The binder, an antibody Fv, covered a surface made mostly of β-strands on a WYL domain-containing protein from Paenibacillus. That surface offered a hydrophobic patch, backbone groups available for hydrogen bonding, and an arginine on a nearby loop. All structures and binding effects described here were computed, and none were measured.

Target sequence: MQIQIGQRIEIVYQDRSGKITQRIIDVNGIRNGRIRATCLRNGAPRVFLYNNILAWQPVNKGGAIA

Starting Fv: VH: QVQLVQSGAEVKKPGSSVKVSCKASGGTFFNRAISWVRQAPGQGLEWMGWIFPLKQFANYAQKFQGRVIITADESSNTAYMELNSLKSEDTAVYYCAKVGGNNPQDTHGQFSLPPAIWGQGTMVTVSS VL: DIVLTQTPLSLPVSLGDQASISCRSSQSLLDEDGVDHLHWYLQKPGQSPKLLIYKASYRSSGVPDRFSGSGSGTDFTLKISRVEAEDLGVYFCSQSDVSQSSTFGAGTKLELK

Here is the predicted structure of the unmutated complex.
Amino acid sequence: MQIQIGQRIEIVYQDRSGKITQRIIDVNGIRNGRIRATCLRNGAPRVFLYNNILAWQPVNKGGAIA
Amino acid sequence: QVQLVQSGAEVKKPGSSVKVSCKASGGTFFNRAISWVRQAPGQGLEWMGWIFPLKQFANYAQKFQGRVIITADESSNTAYMELNSLKSEDTAVYYCAKVGGNNPQDTHGQFSLPPAIWGQGTMVTVSS
Amino acid sequence: DIVLTQTPLSLPVSLGDQASISCRSSQSLLDEDGVDHLHWYLQKPGQSPKLLIYKASYRSSGVPDRFSGSGSGTDFTLKISRVEAEDLGVYFCSQSDVSQSSTFGAGTKLELK
């Protein structure tokens, strides 16, 4: 299964500092291993590198962020 | 529902290595973290490390850093824990455990859930 | 590292008693979303641990409602409203989060008087 534009997904992500976080994001664009997304915690746009996504899965769009 | 079946009991000499397997059946673990936890006889639970199989990304407890290797093989649906330079204090039951999160009401995110599916355990005895 | 301190270490009871087990964390387990990453397991002799309560207060699938979890931050409690024979064993609190290593409390043995 591949990440697709328009999906809401839960990810486990390692940032440049090596910190690992869990996030729920809306995927807005995918190009050259870069995923443009909206982070649902704060509504802010962000770019995620696919190679730094340690795990992911689809989430229902109607779900509240915990 | 996924079940985790571990390899059988082992008796080892000090200084040797052991590799315990953990095979998922009834589903896959490839999109989930797999943790390894051990329990010495009469003692509590001690976390050893976890792996995210998708990227083969493993993280280890400081106590085991340098002695433990956790891997996963997608083709066989199996995770492995190898512990090197065995000592008598490594005598324990070794468990693999899968992070839970098949809750359809996913208000908390599934990757933030604790291990809920545990293997049956593998007794490793280290004796001189 | 986060240290979880359970009290008591041994809890003798009669069947039908209410039981209460405490877990104290050396650091707050409350995340920025207001979720406490504290969990409770029961281990019966010769068995793997079974998840009872996750994220302080949510019962795992199949866990009877006589089990309840409460607390936040650093202080957490597991209560059993009416102890049954199947509840005997060792209870562990645990903290785990994708961003940190996991730890376990030392355990509380629930046993008959």

Numbering is sequential along each chain and follows no antibody scheme. Binder residues are marked VH or VL, and unmarked residues belong to the target.

At the start, VH Trp50, Phe52, Leu54 and Phe57 in CDR-H2 together covered Val12, Gln14, Ile20, Leu54 and Ala55 of the target. In CDR-H3, VH Phe111 lay across Glu10, Val12 and Ala55 through Gln57. CDR-H1 supplied hydrogen bonds, and VL Glu32 and Asp33 in CDR-L1 formed salt bridges with Arg41. This design was the first template, meaning the best design so far, on which the next round was built.

## Round 1

VH T107K with VL V98L was predicted to improve binding, and the variant became the template. In CDR-L3, VL Val98 had rested on Val12, whereas the longer leucine reached Ile20, Thr21 and Gln22. Hydrogen bonds also appeared from the VH His108 backbone to Gln22 and from VL Ser99 to the Ile20 backbone. VH Thr107 had only grazed the target's C-terminal end and the lysine found no steady partner, so the leucine seemed the likelier contributor, though it was not tested alone.

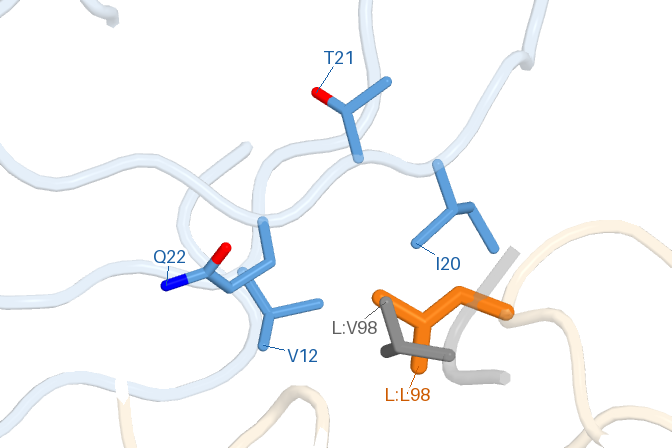
VL V98L, with the old side chain in gray, the new one in orange, and target Val12, Ile20, Thr21 and Gln22 in blue. Here and below, any dashes link polar atoms that lie close in one sampled model; only those that persist from model to model count as bonds in the text.

## Round 2

VH F52L, L54V, F57S and G101Q gave a large predicted loss. The complex could not be modelled reliably, leaving the new contacts unknown. All three original CDR-H2 side chains had pressed against target Leu54, while VH Gly101 had no steady contact. Shrinking the three together probably removed too much of the cover over the hydrophobic patch.

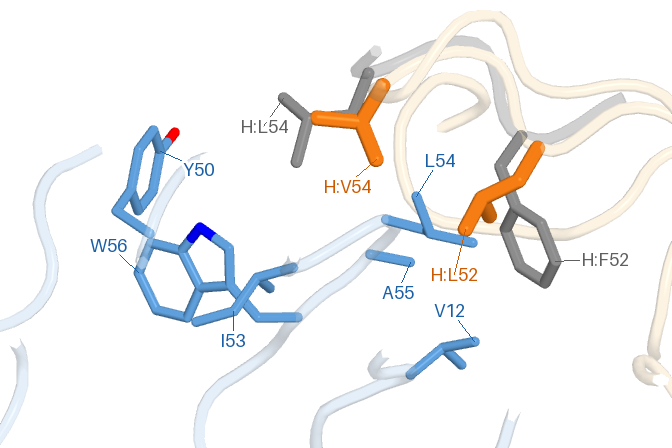
VH F52L and L54V, superimposed on the earlier pose near target Val12, Leu54 and Ala55.

## Round 3

The pair VH R32Q and F52N was expected to reduce affinity sharply. No dependable binding mode emerged. VH Arg32 had hydrogen-bonded to Gln57, and VH Phe52 had covered Val12, Leu54 and Ala55 of the target. A small, polar asparagine is a plausible misfit on those nonpolar side chains, but the two effects could not be separated.

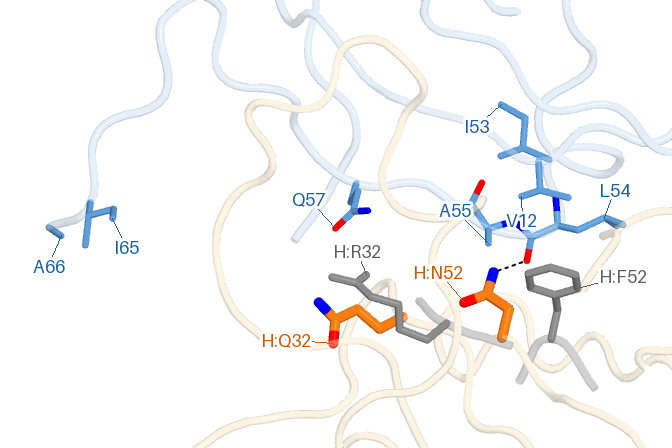
VH F52N and R32Q with target Val12, Leu54, Ala55 and Gln57.

## Round 4

With VH R32P, K55H and N102S, the design outperformed the template in silico and took its place. VH His55 kept the lysine's hydrogen bonds to the Tyr50 and Ile53 backbones and extended its packing from Tyr50 to Asn51, both in a helix. VH Pro32 gave up the bond to Gln57 and only brushed Val12 and Ala55, while VH position 102 still had no steady contact. VH Trp50 also lost Ile20, and VH Phe52 lost Ala55, so the contacts did not clearly explain the gain.

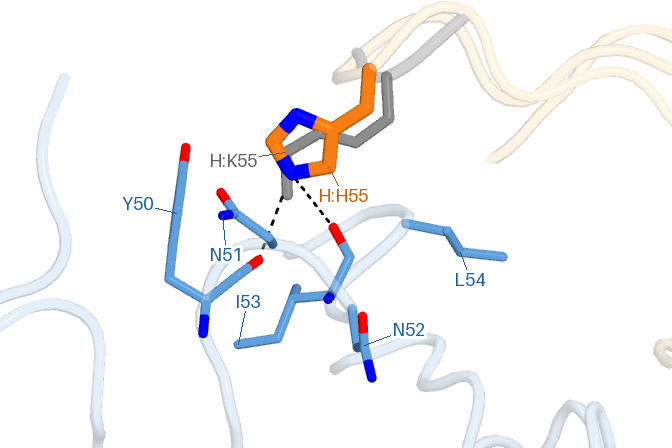
VH K55H beside target Tyr50, Asn51 and Ile53.

## Round 5

VH F52M plus F111T was predicted to impair binding severely. The Fv had no convincing placement on the target. VH Phe111 had spanned two strands, Glu10 through Val12 and Ala55 through Gln57, and VH Phe52 had shared Val12 with it. Both rings were removed, and a short threonine could hardly bridge the same distance.

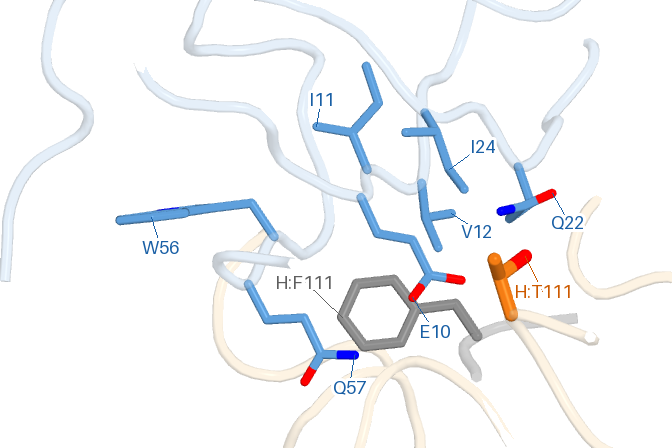
VH F111T, overlaid on the earlier pose by target Glu10, Val12, Trp56 and Gln57.

## Round 6

Combining VH P32R, L54F and F57M with VL S99V produced a large predicted loss. Without a trustworthy structure, only the old contacts offered clues. VH Leu54 had met target Leu54, VH Phe57 had covered that residue plus Gln14 and Ile20, and VL Ser99 had bonded to the Ile20 backbone. Arginine at VH 32 had been tolerated in earlier templates, so the reshaped CDR-H2 or the lost hydroxyl seemed more likely causes.

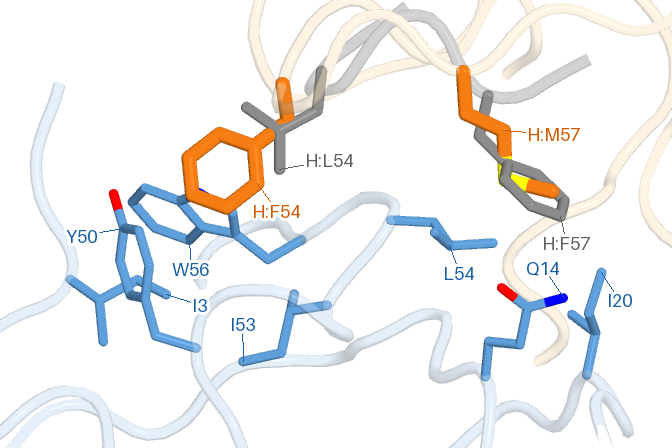
VH L54F and F57M near target Gln14, Ile20, Tyr50 and Leu54.

## Round 7

VH G109R and F111H, together with VL D33E and S99Q, underperformed by a wide margin in silico. The binding geometry was unresolved. Histidine kept a ring at VH 111, but a smaller, more polar one that may have suited Val12 and Ala55 poorly. The other replacements added bulk at a glycine close to Glu10 and lengthened the side chains that had engaged Arg41 and the Ile20 backbone. Any of them could have contributed.

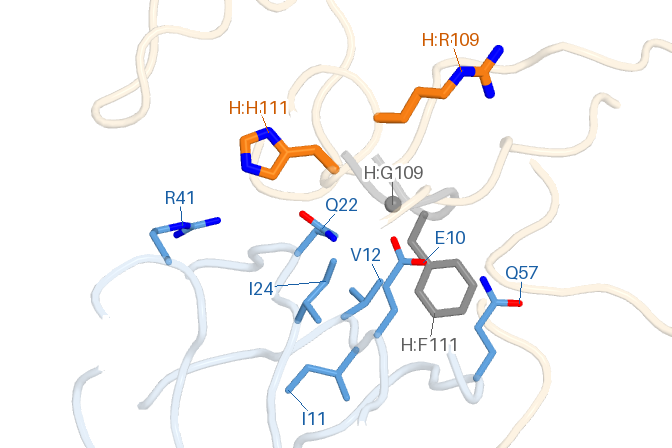
VH F111H and G109R, placed on the earlier pose with target Glu10, Val12, Gln22 and Ile24.

## Round 8

VH N31Y and F52M with VL L98I were expected to reduce affinity greatly. VH Asn31 had hydrogen-bonded to the Trp56 backbone. The tyrosine instead lay on Glu10, Val12 and Ala55 through Gln57, and the Fv shifted. VH Phe111 occupied that surface in the template, so the two rings may have competed for it. VH Met52 kept the phenylalanine's partners, while VL Ile98 held Ile20 but traded Thr21 and Gln22 for Val12.

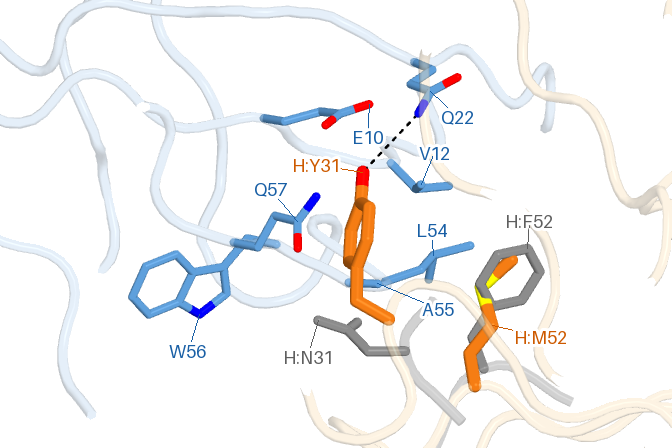
VH N31Y and F52M against target Glu10, Val12, Leu54 and Trp56.

## Round 9

The single replacement VH N31T was predicted to impair binding. Threonine lost the hydrogen bond to the Trp56 backbone and only skimmed Trp56 and Gln57, and VL Leu98 loosened from Gln22. Both residues are polar, but asparagine's amide reaches farther than threonine's hydroxyl, and that reach probably mattered.

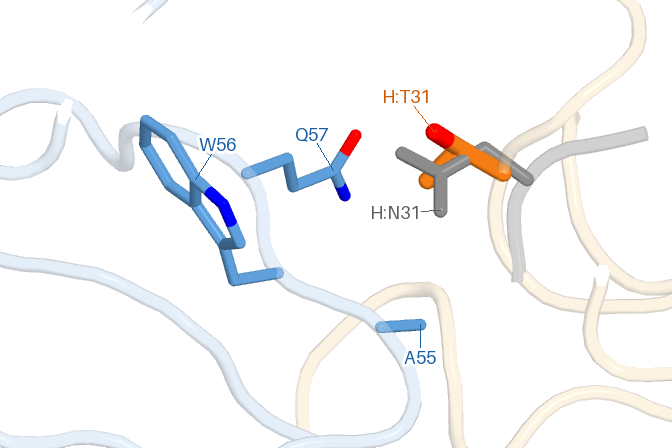
VH N31T next to target Ala55, Trp56 and Gln57.

## Round 10

A large predicted loss followed VH F52I and F111M. No reliable complex was obtained. Both replacements stayed hydrophobic, which suggested that hydrophobicity alone was insufficient around Val12 and that the flat shape of one or both phenylalanines counted.

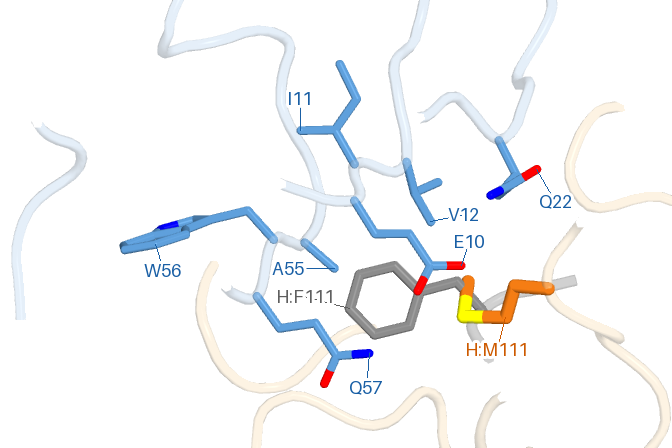
VH F111M, superimposed on the earlier pose among target Glu10, Val12, Ala55 and Gln57.

## Round 11

The variant carrying VH F52W and L54F and VL D33N underperformed heavily in silico. Yet its packing broadened: VH Trp52 added Ala55, and VH Phe54 added Tyr50, Ile53 and Trp56. Meanwhile, neutral VL Asn33 lost the salt bridge and scarcely reached Arg41. The missing charge, strain from the larger rings, or both may have outweighed the added contact.

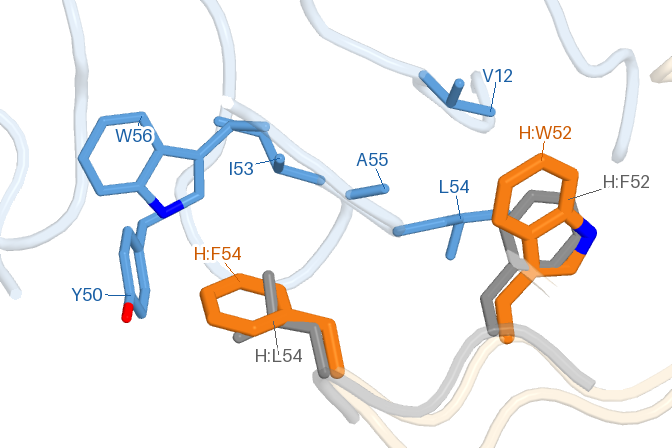
VH L54F and F52W with target Val12, Tyr50, Leu54 and Trp56.

## Round 12

VH N31R with VL D33Y was expected to reduce affinity. VH Arg31 leaned on Gln57 instead of bonding to the Trp56 backbone, and VL Tyr33 stayed against Arg41 without a salt bridge. Both exchanged a specific polar interaction for packing alone, apparently a poor trade overall.

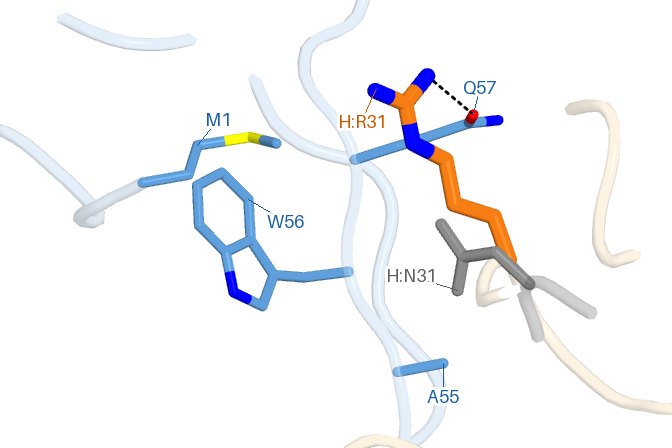
VH N31R near target Ala55, Trp56 and Gln57.

## Round 13

VH H55R alone was expected to enhance affinity and was carried forward. Arginine preserved the hydrogen bonds to the Tyr50 and Ile53 backbones and the packing against Asn51, while its other packing contact moved from Tyr50 to target Leu54. Its long chain plausibly let it lie on the hydrophobic patch while donating hydrogen bonds to backbone carbonyls. Elsewhere, VL Ser99 settled against Ile20 and VL Leu98 eased off Gln22.

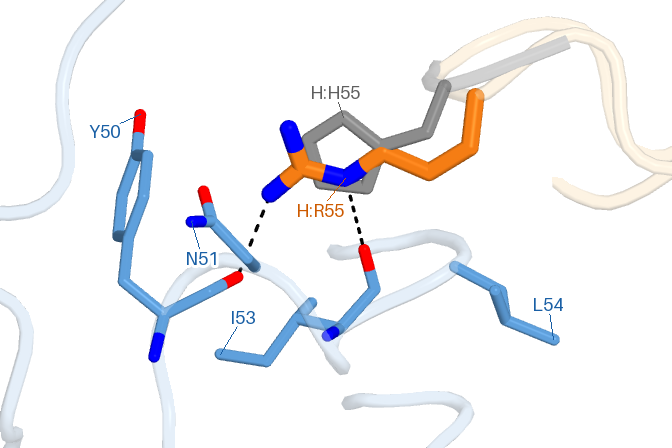
VH H55R with target Tyr50, Asn51, Ile53 and Leu54.

## Round 14

VH P104S, G109Y and F111M plus VL S99V gave a predicted loss. VH Pro104 had rested on Gln57 and Val59 and made a backbone-to-backbone hydrogen bond with Asn60. Serine kept none of this, perhaps because proline's rigidity had shaped the loop. VH Met111 retained the phenylalanine's contacts except Ile11, VH Tyr109 remained as peripheral as the glycine, and VL Val99 still met Ile20.

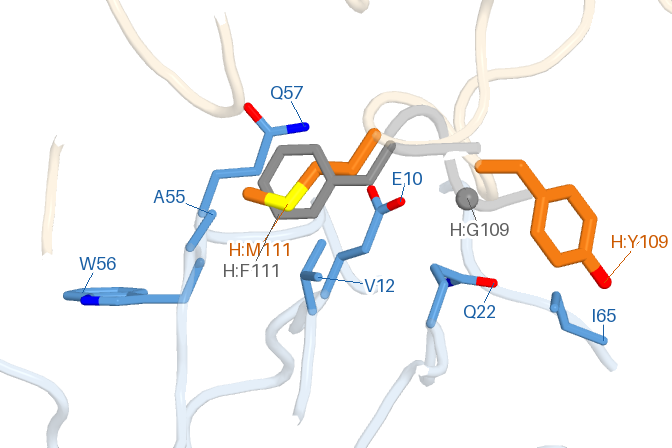
VH F111M and G109Y around target Glu10, Val12, Gln22 and Trp56.

## Round 15

VH Q105K and D106G with VL E32R and L98W gave a predicted gain, and all four entered the template. VL Trp98 sat against Ile20, which the leucine had by then only grazed, and VL Ser99 switched from packing there back to a hydrogen bond with its backbone. VH Gly106 kept the main-chain bond to Asn60 but lost the aspartate's bond to Gly62. VH position 105 stayed marginal, and VL position 32 had no steady contact before or after. A better fit at Ile20 was one possible reason, but no replacement was isolated.

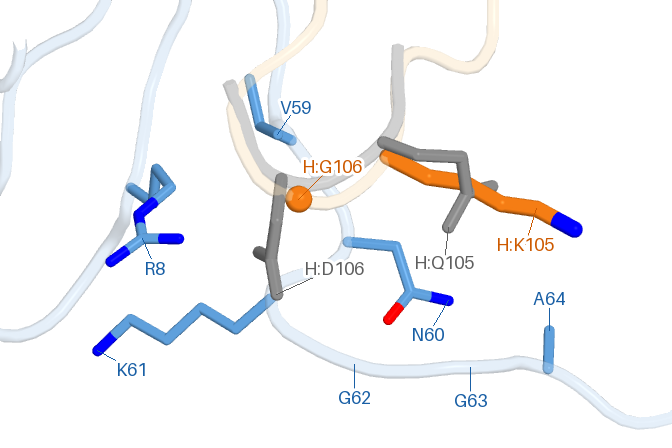
VH D106G and Q105K alongside target Val59, Asn60 and Gly62.

## Round 16

VH F111R on its own was predicted to impair binding severely. Arginine lost the packing across both strands and the backbone hydrogen bond to Glu10, leaving only a glancing contact with Gln22. The Fv shifted, VH Gly101 and Pro104 lost their hold on Gln57, and VL Trp98 picked up Val12 and Gln22. Despite the nearby Glu10, this site evidently favored a nonpolar ring over a positive charge.

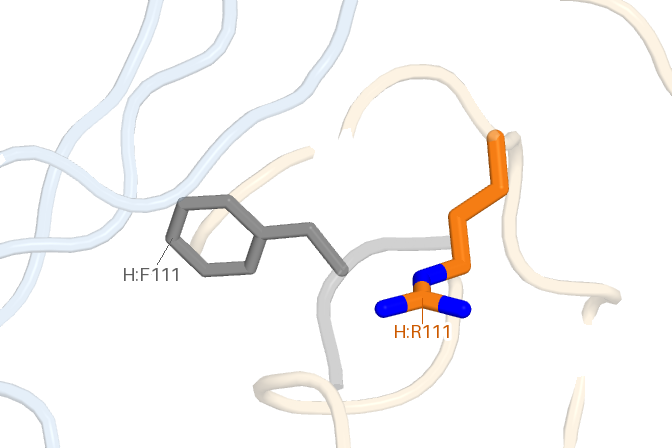
VH F111R, with the old binder superimposed on the new pose and no target residue near enough to draw.

## The resulting design

The best design came from round 15 and far outperformed the start in silico, with a confidently modelled interface. It carried VH R32P, K55R, N102S, Q105K, D106G and T107K, and VL E32R and V98W.

Final Fv: VH: QVQLVQSGAEVKKPGSSVKVSCKASGGTFFNPAISWVRQAPGQGLEWMGWIFPLRQFANYAQKFQGRVIITADESSNTAYMELNSLKSEDTAVYYCAKVGGSNPKGKHGQFSLPPAIWGQGTMVTVSS VL: DIVLTQTPLSLPVSLGDQASISCRSSQSLLDRDGVDHLHWYLQKPGQSPKLLIYKASYRSSGVPDRFSGSGSGTDFTLKISRVEAEDLGVYFCSQSDWSQSSTFGAGTKLELK

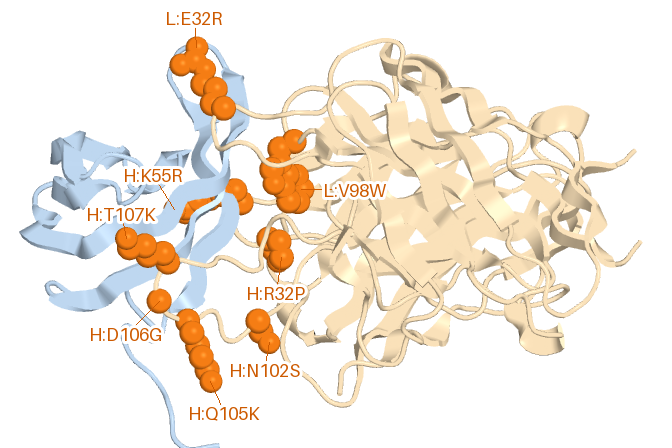
The final complex, with the target in pale blue, the binder in pale orange, and side chains that differ from the start as orange spheres.

The predictions favored a hydrophobic center over target Val12, Ile20, Leu54 and Ala55. Phenylalanine at VH 111 had the most direct support. VH Phe52, Leu54 and Phe57 completed the cluster, and every variant that altered them underperformed, although always with several replacements at once. A large hydrophobic residue at VL 98, leucine or tryptophan, accompanied predicted gains.

Around that center, the predictions favored hydrogen bonds to the target's backbone, from asparagine at VH 31 to Trp56 and from arginine at VH 55 to Tyr50 and Ile53, each supported by a single replacement. With less direct evidence, they also favored aspartate at VL 33 facing Arg41, serine at VL 99 by Ile20, and proline at VH 104 holding CDR-H3 along Gln57 to Asn60. They argued against small or polar substitutes for the central rings, and against giving up the Trp56 hydrogen bond or the Arg41 salt bridge for extra bulk.